Side-chain swaps in a minibinder against arylamine N-acetyltransferase

The target was an arylamine N-acetyltransferase from Thermoactinomycetaceae, with this sequence: MKRSAYLERIGIKAVKHPDRAFLSLLQENHLLHVPFENLDIPLNRPIRISLPAFYKKIVEQRRGGFCYELNGLFDWLLRECGFVTSRISARVRNPDGSYGREFDHLTLLVHLDQPYLVDVGFGNSCRLPLPLTGEEVEDISGRYRIIPDQIRDHYLLQRQENGDWSTQFRFTTQSYELDAFTEMCEYHQTSPSSNFTQRAMCTIATRDGRITLTSNFLTITRNGQQQKFPISSRQQFDEELLRYFGIRV

The starting binder had 65 residues: MKVFVKTDKGWAWLDLDDGKFYWVAEDSDDFGPPPEISDEEGLRIAKENMTPEEYEKLLKLYEAR

Computed backbone of the complex, before any changes:
């Protein structure tokens, strides 16, 4: 595994001092170059918790992945760049207001002057580091904050929707080894209750919006304006996947 | 194969692989599974939003499933 090859994969020429500015550059560049995708799951290609396997897929084969792969490998890059990090478990909020299980999502804390949440594996989310202070951070993906929950040492990642704050996931600052996520990674690949087993999806940030391809639609968002283009066949899906993501499966 | 019906509020479609109708709102992010709708509702949406020629084609595909 080579740090320089990963930096090239995300369009970064040189390592800089491990501060908030360089962290922001790494996170944003990753999101602009590496898609969130679950394509191996409907193809029945097992995803295993393995940094070498993540590196081969994402860096060498120029694929994306889902949260375990993306944040798992990004953590490695951050550590190679001199950052101090923690892997944390997040419980994703369901539409009915309930939360998923522990390890439902893998995300990262980066310890600088204060802890920052950094996430390159949640799909459409904040593109910048988020302090745990309630400071509002806005980018083209939205307006975000992290506030403490009523339960001590629990935090809520929130996104502003129609003037109101909506919780995306809940987490604690407890650190875990990568292999702690193995069971939930297997769950998301095999359970009919997981959204990841239901259809193919690939999504990537762009400088002016986002491109999302599902089994049913190609959706292009530019400056807050969405266009949907129906996907009528597997052949059309494969053509758009190659055209917009450079991916052949 | 899928046959899509565009409306002013979103999309309906017939999925020929499972023989079911689905719906999604225009502003949906498509991250969750699309809601299934009844055959009666799917055919009504199609009749109201397609040309007669397009509807007849859809109806033939529906009846052949």
């Amino acid at each position: 595994m080579k740090r320089s090859a990963y930096l090239e994969r995300i369009g970064i020429k040189a390592v800089k001092h491990p501060d908030r500015a360089f962290l922001s550059l790494l996170q944003e560049n990753h999101l602009l170059h590496v898609p969130f995708e679950n394509l191996d799951i409907p193809l029945n290609r097992p995803i295993r918790i393995s940094l070498p396997a993540f590196y081969k897929k994402i860096v060498e084969q120029r694929r994306g992945g889902f949260c375990y792969e993306l944040n798992g490998l990004f953590d490695w890059l951050l550590r190679e760049c001199g950052f101090v990090t923690s892997r944390i478990s997040a419980r994703v909020r369901n539409p009915d207001g309930s939360y998923g299980r522990e390890f439902d999502h893998l995300t990262l804390l980066v310890h600088l002057d204060q802890p920052y949440l950094v996430d390159v594996g949640f799909g459409n989310s904040c593109r910048l580091p988020l302090p745990l202070t309630g400071e509002e951070v806005e980018d083209i993906s939205g307006r975000y904050r992290i506030i403490p929950d009523q339960i001590r040492d629990h935090y809520l990642l929130q996104r502003q929707e129609n003037g109101d704050w909506s919780t995306q996931f809940r987490f604690t600052t407890q650190s875990y080894e990568l292999d702690a996520f193995t069971e939930m990674c297997e769950y998301h690949q095999t359970s009919p209750s997981s959204n990841f087993t239901q259809r193919a999806m690939c999504t990537i940030a762009t400088r002016d919006g986002r491109i999302t391809l599902t089994s049913n639609f190609l959706t292009i968002t530019r400056n807050g304006q969405q266009q949907k283009f129906p996907i009528s066949s597997r052949q059309q899906f494969d053509e758009e996947l190659l055209r917009y993501f450079g991916i052949r499966v | 194969m899928k046959v899509f019906v565009k409306t002013d509020k979103g999309w309906a479609w017939l999925d020929l692989d499972d023989g079911k109708f689905y719906w999604v709102a225009e502003d949906s992010d498509d991250f969750g599974p699309p809601p299934e709708i009844s055959d009666e509702e799917g055919l009504r949406i199609a009749k109201e939003n397609m040309t007669p020629e397009e509807y007849e084609k859809l109806l033939k595909l529906y009846e052949a499933r």

The site comprised target strand residues Met201, Thr203, Thr212, Thr214, Phe217, Thr219, Gln226, Lys228 and Pro230, helical Asn195, and loop residues Phe36, Pro95, Gly123, Arg199, Ser215, Asn216 and Ile231 to Ser233. At the outset, the binder's strands lay against the region around target Phe217, and a binder loop reached toward target Arg199 and Lys228.

All structures and binding effects described here were computed, not measured. Each design was made from, and compared with, the best one so far, called the parent. Swaps were always in the binder, and the partners named for them belong to the target.

Design 1. Glycine 32 was changed to aspartate. This loop glycine had only grazed target Arg199. Predicted affinity for the target improved. Asp32 made a hydrogen bond with Arg199 involving the backbone, and binder Asp30 gained packing on target Phe217. Replacing a flexible glycine may have steadied the loop, and a negative charge probably suited the nearby arginine. This design became the parent.

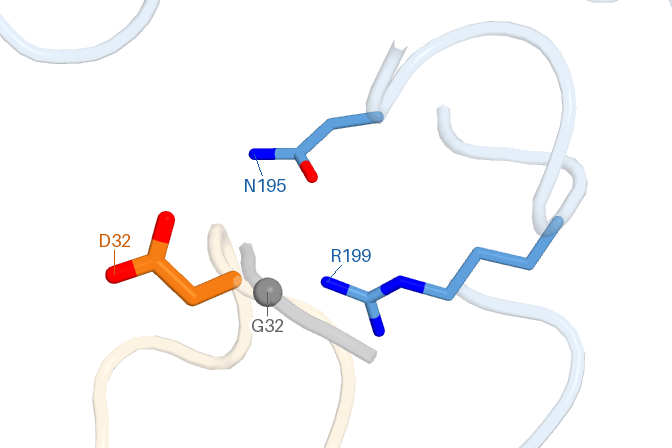
Glycine 32 to aspartate near Asn195 and Arg199, with the old side chain in gray, the new in orange and target residues in blue. Here and below, any dashes link polar atoms that lie close in one sampled model; the description keeps to bonds found in a majority of the models.

Design 2. Lysine 2 became arginine and serine 28 became glycine. Lys2, in the first strand, had hydrogen-bonded to Asn216 and the Ser215 backbone, and paired backbone to backbone with Ser232; loop residue Ser28 had a backbone hydrogen bond to Lys228. The computed verdict was a probable impairment. Arg2 kept the bonds to Ser215 and Asn216 but lost the Ser232 pairing, while Gly28 kept its bond. That lost pairing may have mattered, though the swaps were not separated. Both were dropped.

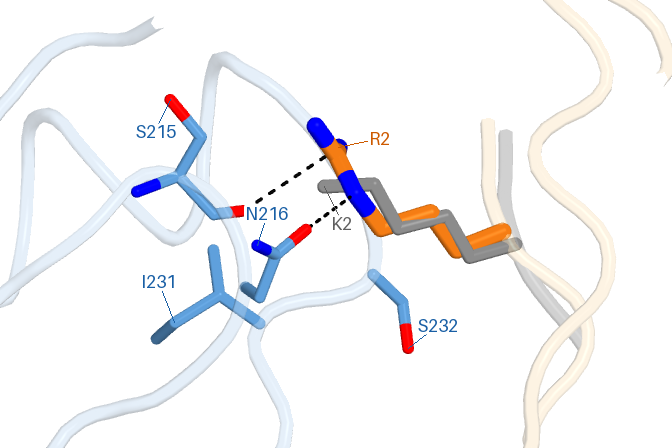
Lysine 2 to arginine, with target Ser215, Asn216, Ile231 and Ser232.

Design 3. Tyrosine 62, in the second helix and without a lasting target contact, was changed to tryptophan. According to the prediction, the binder was about as good at holding the target as before. Trp62 found no steady partner either, so the larger ring presumably had nothing to add. The parent stayed.

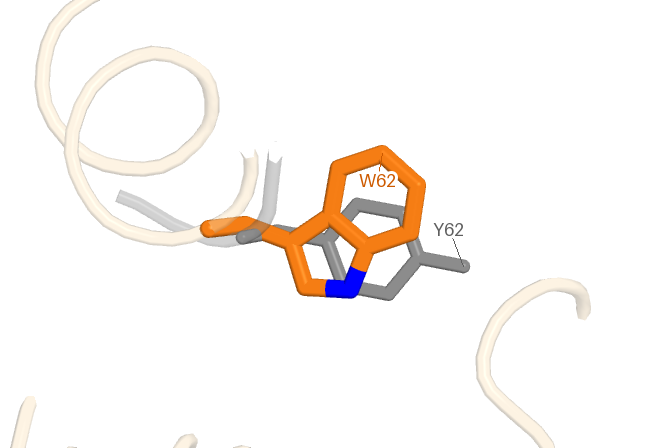
Tyrosine 62 to tryptophan, with no target residue near enough to draw.

Design 4. Phenylalanine 31 was changed to glutamine. This loop residue had packed against Asn124, Met201 and Thr203 and made a backbone hydrogen bond to Arg199. Modelled binding roughly held. Gln31 retained the Arg199 bond and the Met201 packing, which suggests that a neutral side chain of reasonable length could stand in for the ring. Phe31 was kept.

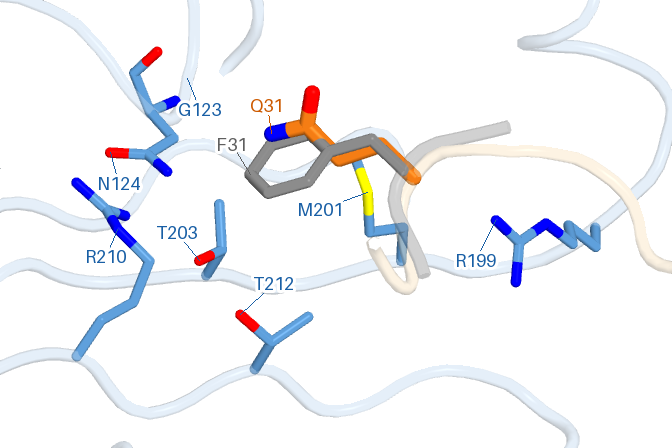
Phenylalanine 31 to glutamine, with target residues including Asn124, Arg199, Met201 and Thr203.

Design 5. Aspartate 27, a loop residue in faint contact with Gln226, was changed to leucine. Predicted affinity worsened greatly. No reliable placement of the binder emerged, so there were no new contacts to interpret. Losing such a faint contact seems an insufficient explanation; a bulky, greasy side chain may have suited the loop's shape poorly. The swap was discarded.

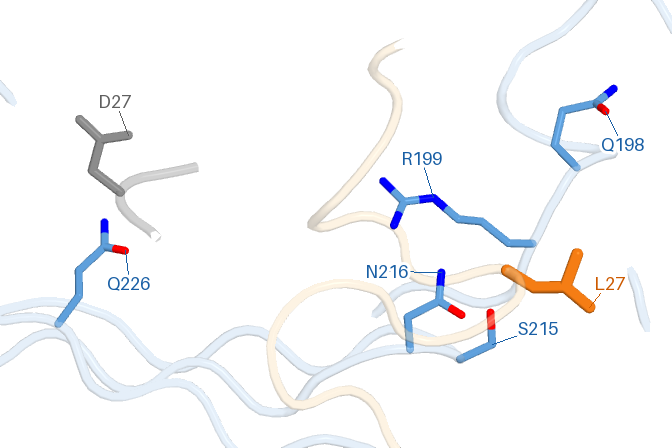
Aspartate 27 to leucine, laid onto the parent's pose, with target residues including Arg199 and Gln226.

Design 6. Aspartate 27, still just brushing Gln226, was changed to glycine. The computed effect was a probable improvement. Gly27 hardly met Gln226 either, but binder Asp30 shifted its packing from target Phe217 to Thr212. Glycine, and to a lesser degree aspartate, can adopt turn geometries that leucine disfavors, so loop shape could explain both results at this position. This design became the parent.

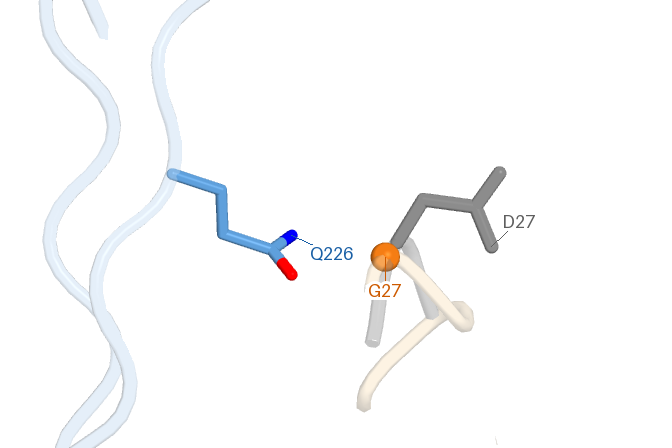
Aspartate 27 to glycine, beside target Gln226.

Design 7. Lysine 2 was changed to tryptophan. The lysine had hydrogen-bonded with Ser215, Asn216 and Ser232. According to the prediction, the binder became far worse at holding the target. Trp2 rested against the same residues without those bonds, and binder Asp30 lost its packing on target Thr212. This polar patch apparently needed hydrogen-bonding partners more than a large ring. Lys2 stayed.

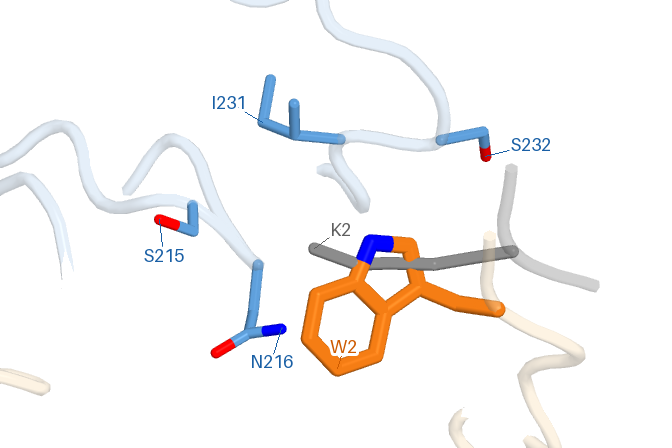
Lysine 2 to tryptophan, with target Ser215, Asn216, Ile231 and Ser232.

Design 8. Lysine 2 became leucine and proline 33 became valine. Lys2 had its bonds to Ser215, Asn216 and Ser232, while Pro33, in the loop, had skimmed Asn195 and Arg199. Modelled binding worsened sharply. Leu2 scarcely reached its neighbors, and Val33 packed on Asn195 and Gln198. The missing hydrogen bonds echoed design 7, but removing the proline could also have loosened the loop. Neither swap was kept.

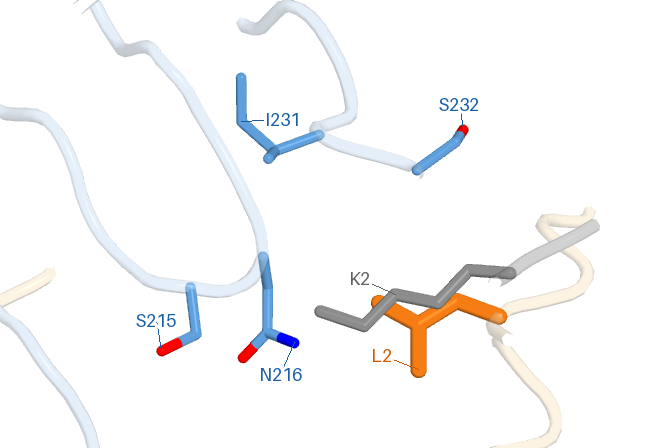
Lysine 2 to leucine, with target Ser215, Asn216, Ile231 and Ser232.

Design 9. Tyrosine 62 to tryptophan was tried on the newer parent, where the tyrosine still had no steady partner. Predicted affinity was essentially maintained. Trp62 again made no lasting contact, consistent with a position outside the interface. The parent was unchanged.

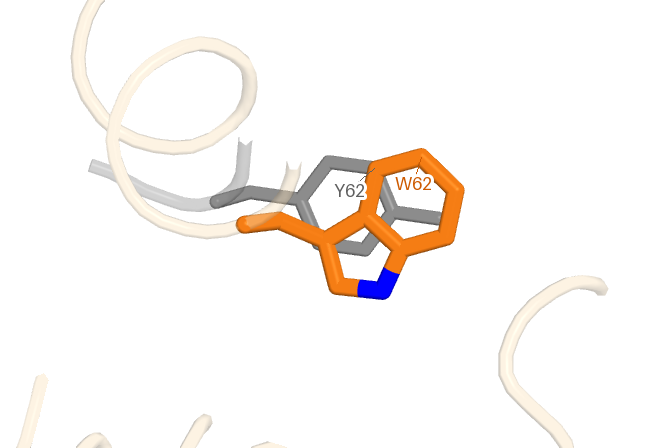
Tyrosine 62 to tryptophan, with no target residue within drawing range.

Design 10. Aspartate 30 became asparagine and phenylalanine 31 became leucine. Asp30, in the loop, had formed a salt bridge with Lys228, hydrogen-bonded to Thr219 and packed on Thr212. Phe31 had packed on Gly123, Asn124, Met201 and Thr203, and both had backbone hydrogen bonds to Arg199. The computation indicated a probable impairment. The binder sat differently, with Asn30 against Phe122 and bonded to the Asn124 backbone, and Leu31 on Met201 and Thr203. Neutralizing the aspartate may have released the loop from Lys228, although the leucine could share the blame. Both were dropped.

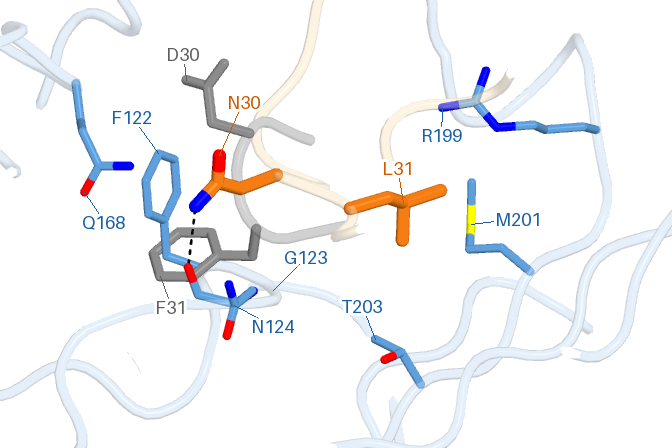
Aspartate 30 to asparagine and phenylalanine 31 to leucine, the parent laid onto the new pose, with target residues including Phe122, Asn124 and Met201.

Design 11. Phenylalanine 31 was changed to aspartate. The ring had lain against Gly123, Asn124, Met201 and Thr203, with a backbone bond to Arg199. The prediction made the binder much worse at holding the target. Asp31 gave up those contacts for a salt bridge with Lys228. Since glutamine had been tolerated, the likely trouble was a short, charged side chain that could not settle against Met201. A new salt bridge evidently did not compensate, and Phe31 stayed.

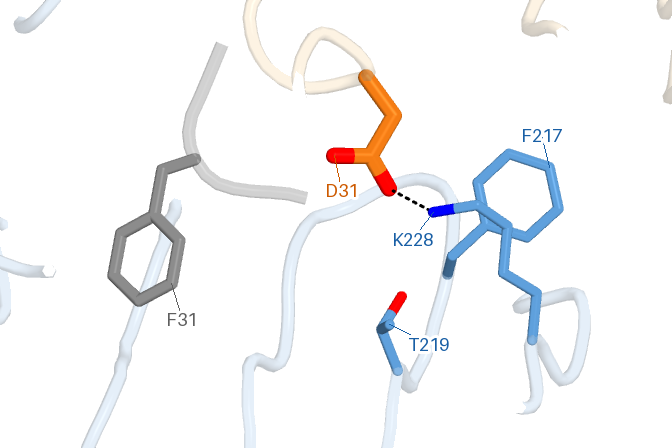
Phenylalanine 31 to aspartate, the parent laid onto the new pose, with target Phe217, Thr219 and Lys228.

Design 12. Methionine 1 became isoleucine and aspartate 30 became asparagine. Met1, at the chain's tip, had packed on Ser233; Asp30 had engaged Arg199, Thr212, Thr219 and Lys228. Modelled binding deteriorated severely. The binder could not be placed with confidence. Loss of the charge facing Lys228 was a plausible cause, as in design 10, but asparagine was never tested alone. The parent stayed.

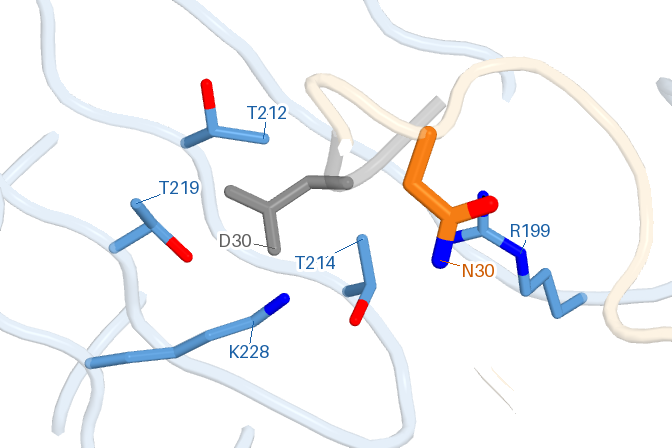
Aspartate 30 to asparagine, with target Arg199, Thr212, Thr214, Thr219 and Lys228.

Design 13. Valine 24 became leucine and phenylalanine 31 became aspartate. Val24, in the third strand, had packed on Phe217, and Phe31 had occupied the patch around Met201 and Thr203. Predicted affinity fell steeply. No trustworthy arrangement of the complex was found. Asp31 alone had already been very damaging in the model, so this said little about Leu24. Neither swap was carried forward.

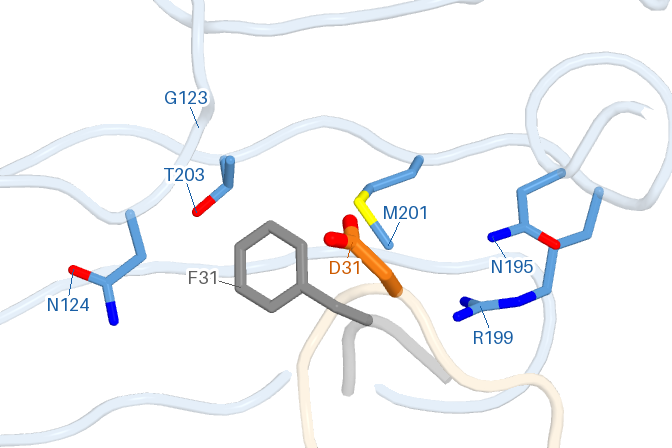
Phenylalanine 31 to aspartate, laid onto the parent's pose, with target residues including Arg199, Met201 and Thr203.

Design 14. Valine 24 and serine 28 both became alanine. Val24 had rested on Phe217, while Ser28 by now only grazed Gln226 and Lys228. In the model, the pair was a probable improvement. Ala24 still packed on Phe217, Ala28 lightly met Lys228, and binder Phe31 lost contact with target Gly123 and Asn124. These contacts did not explain the gain. Smaller side chains may have eased the fit, but neither swap could be credited alone. This design became the parent.

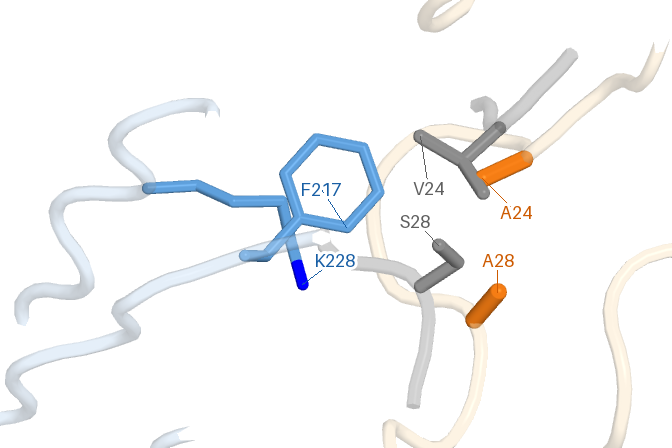
Valine 24 to alanine and serine 28 to alanine, with target Phe217 and Lys228.

Design 15. Phenylalanine 4 became tyrosine and tryptophan 11 became isoleucine. These residues, in the first and second strands, had each packed on Phe217 and Pro230. According to the prediction, the binder held the target far less well. Tyr4 kept its packing and added hydrogen bonds to the backbones of Asn216 and Ile231, but Ile11 no longer reached Pro230, and binder Lys2 lost its bond to target Asn216. Reduced aromatic cover, disturbance of Lys2, or both could have been responsible. Both swaps were discarded.

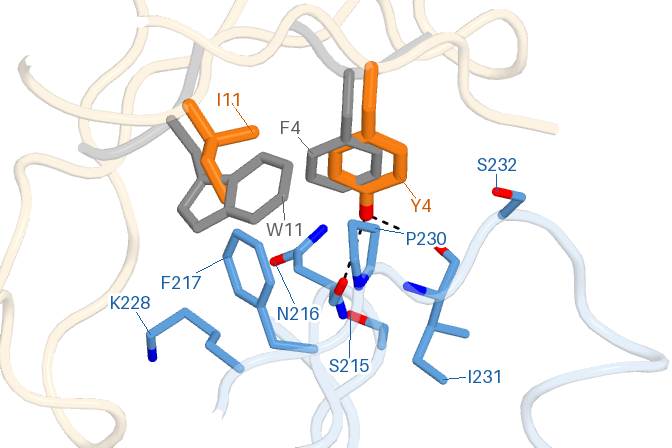
Phenylalanine 4 to tyrosine and tryptophan 11 to isoleucine, with target residues including Asn216, Phe217, Pro230 and Ile231.

Design 16. Aspartate 30 became leucine and aspartate 32 became tyrosine. Asp30 had engaged Thr212, Thr219 and Lys228, and both had backbone hydrogen bonds to Arg199. Modelled binding worsened. The Arg199 bonds survived, Leu30 packed on Thr212 and Thr219, and Tyr32 packed on Pro95 and Asn195. However, the Lys228 salt bridge and Thr219 hydrogen bond disappeared. Added packing probably could not repay the loss of acidic groups beside a basic surface, though each swap's share was unknown. The parent stayed.

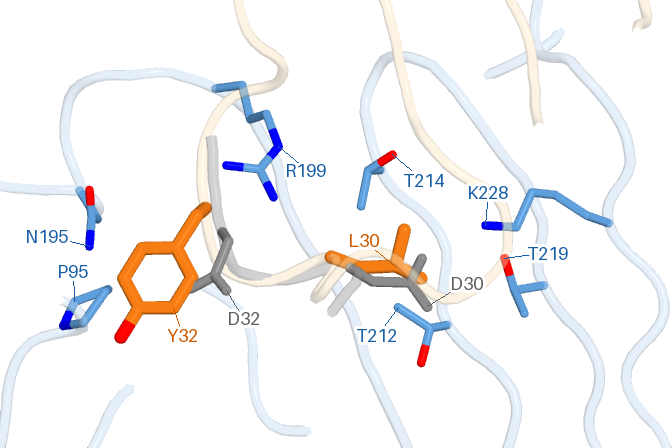
Aspartate 30 to leucine and aspartate 32 to tyrosine, with target residues including Pro95, Arg199, Thr219 and Lys228.

Design 17. Alanine 28, in slight contact with Lys228, was changed to aspartate. Predicted affinity worsened. Asp28 made a backbone hydrogen bond to Lys228 but no salt bridge. The contacts did not account for the loss; one possibility is repulsion from the binder's nearby Asp30. Ala28 was kept.

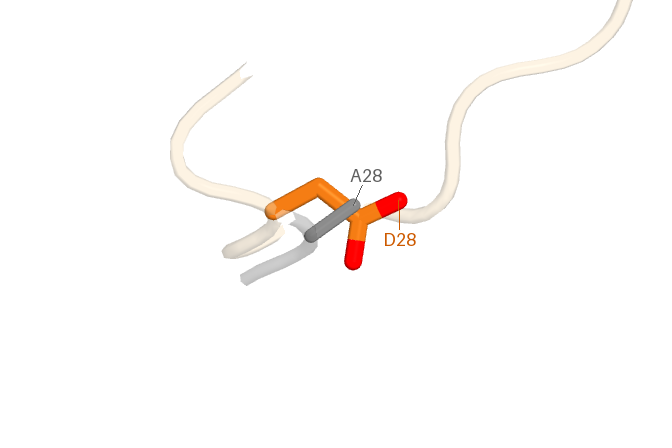
Alanine 28 to aspartate, with no target residue close enough to draw.

Design 18. Tryptophan 11, packed on Phe217 and Pro230, was changed to tyrosine. The computed result was a probable wash. Tyr11 preserved that packing and added a hydrogen bond to the Lys228 backbone. Either aromatic ring apparently covered this surface adequately, and the extra bond brought no clear benefit. Trp11 stayed.

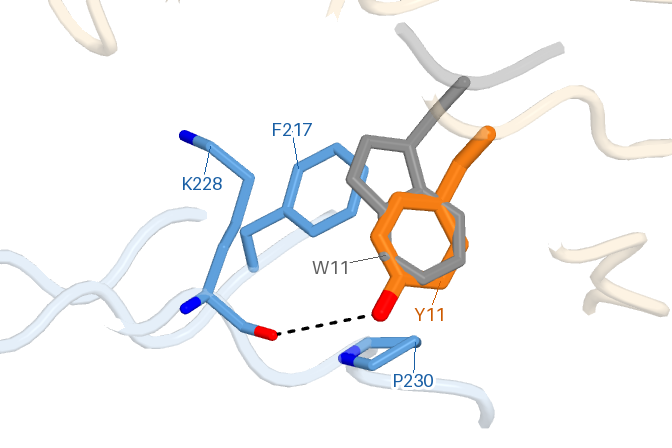
Tryptophan 11 to tyrosine, with target Phe217, Lys228 and Pro230.

The best overall was design 14, carrying glycine 32 to aspartate, aspartate 27 to glycine, valine 24 to alanine and serine 28 to alanine. It was predicted to bind far better than the start, with a confidently modelled interface.

Its sequence was: MKVFVKTDKGWAWLDLDDGKFYWAAEGADDFDPPPEISDEEGLRIAKENMTPEEYEKLLKLYEAR

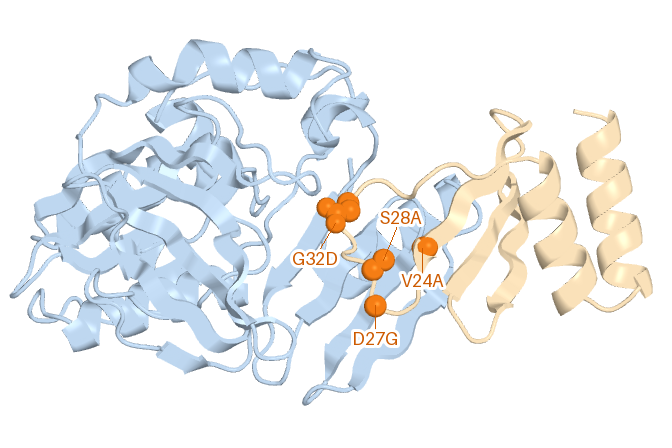
The final complex, with the target in pale blue, the binder in pale orange and side chains differing from the start as orange spheres.

Against this target, the predictions favored aromatic packing flanked by well-placed polar contacts. Binder Phe4, Trp11 and Trp13 covered target Phe217 and neighboring Pro230 or Asn216, with tyrosine acceptable at position 11. Binder position 2 was best left as lysine, hydrogen-bonding with target Ser215, Asn216 and Ser232.

In the binder's loop, the predictions favored aspartate at 30, facing target Lys228 and Thr219, and at 32, beside target Arg199. Position 31 needed a neutral side chain able to pack on target Met201, such as phenylalanine or glutamine. Glycine suited position 27, and alanines at 24 and 28 helped as a pair.

The predictions argued against tryptophan at binder position 2, leucine at 27 and aspartate at 28 or 31. Removing the charge at 30 or the ring at 11 also fared poorly, though only ever alongside another swap. Extra contacts were no guarantee of better predicted binding, especially when they came at the cost of existing ones.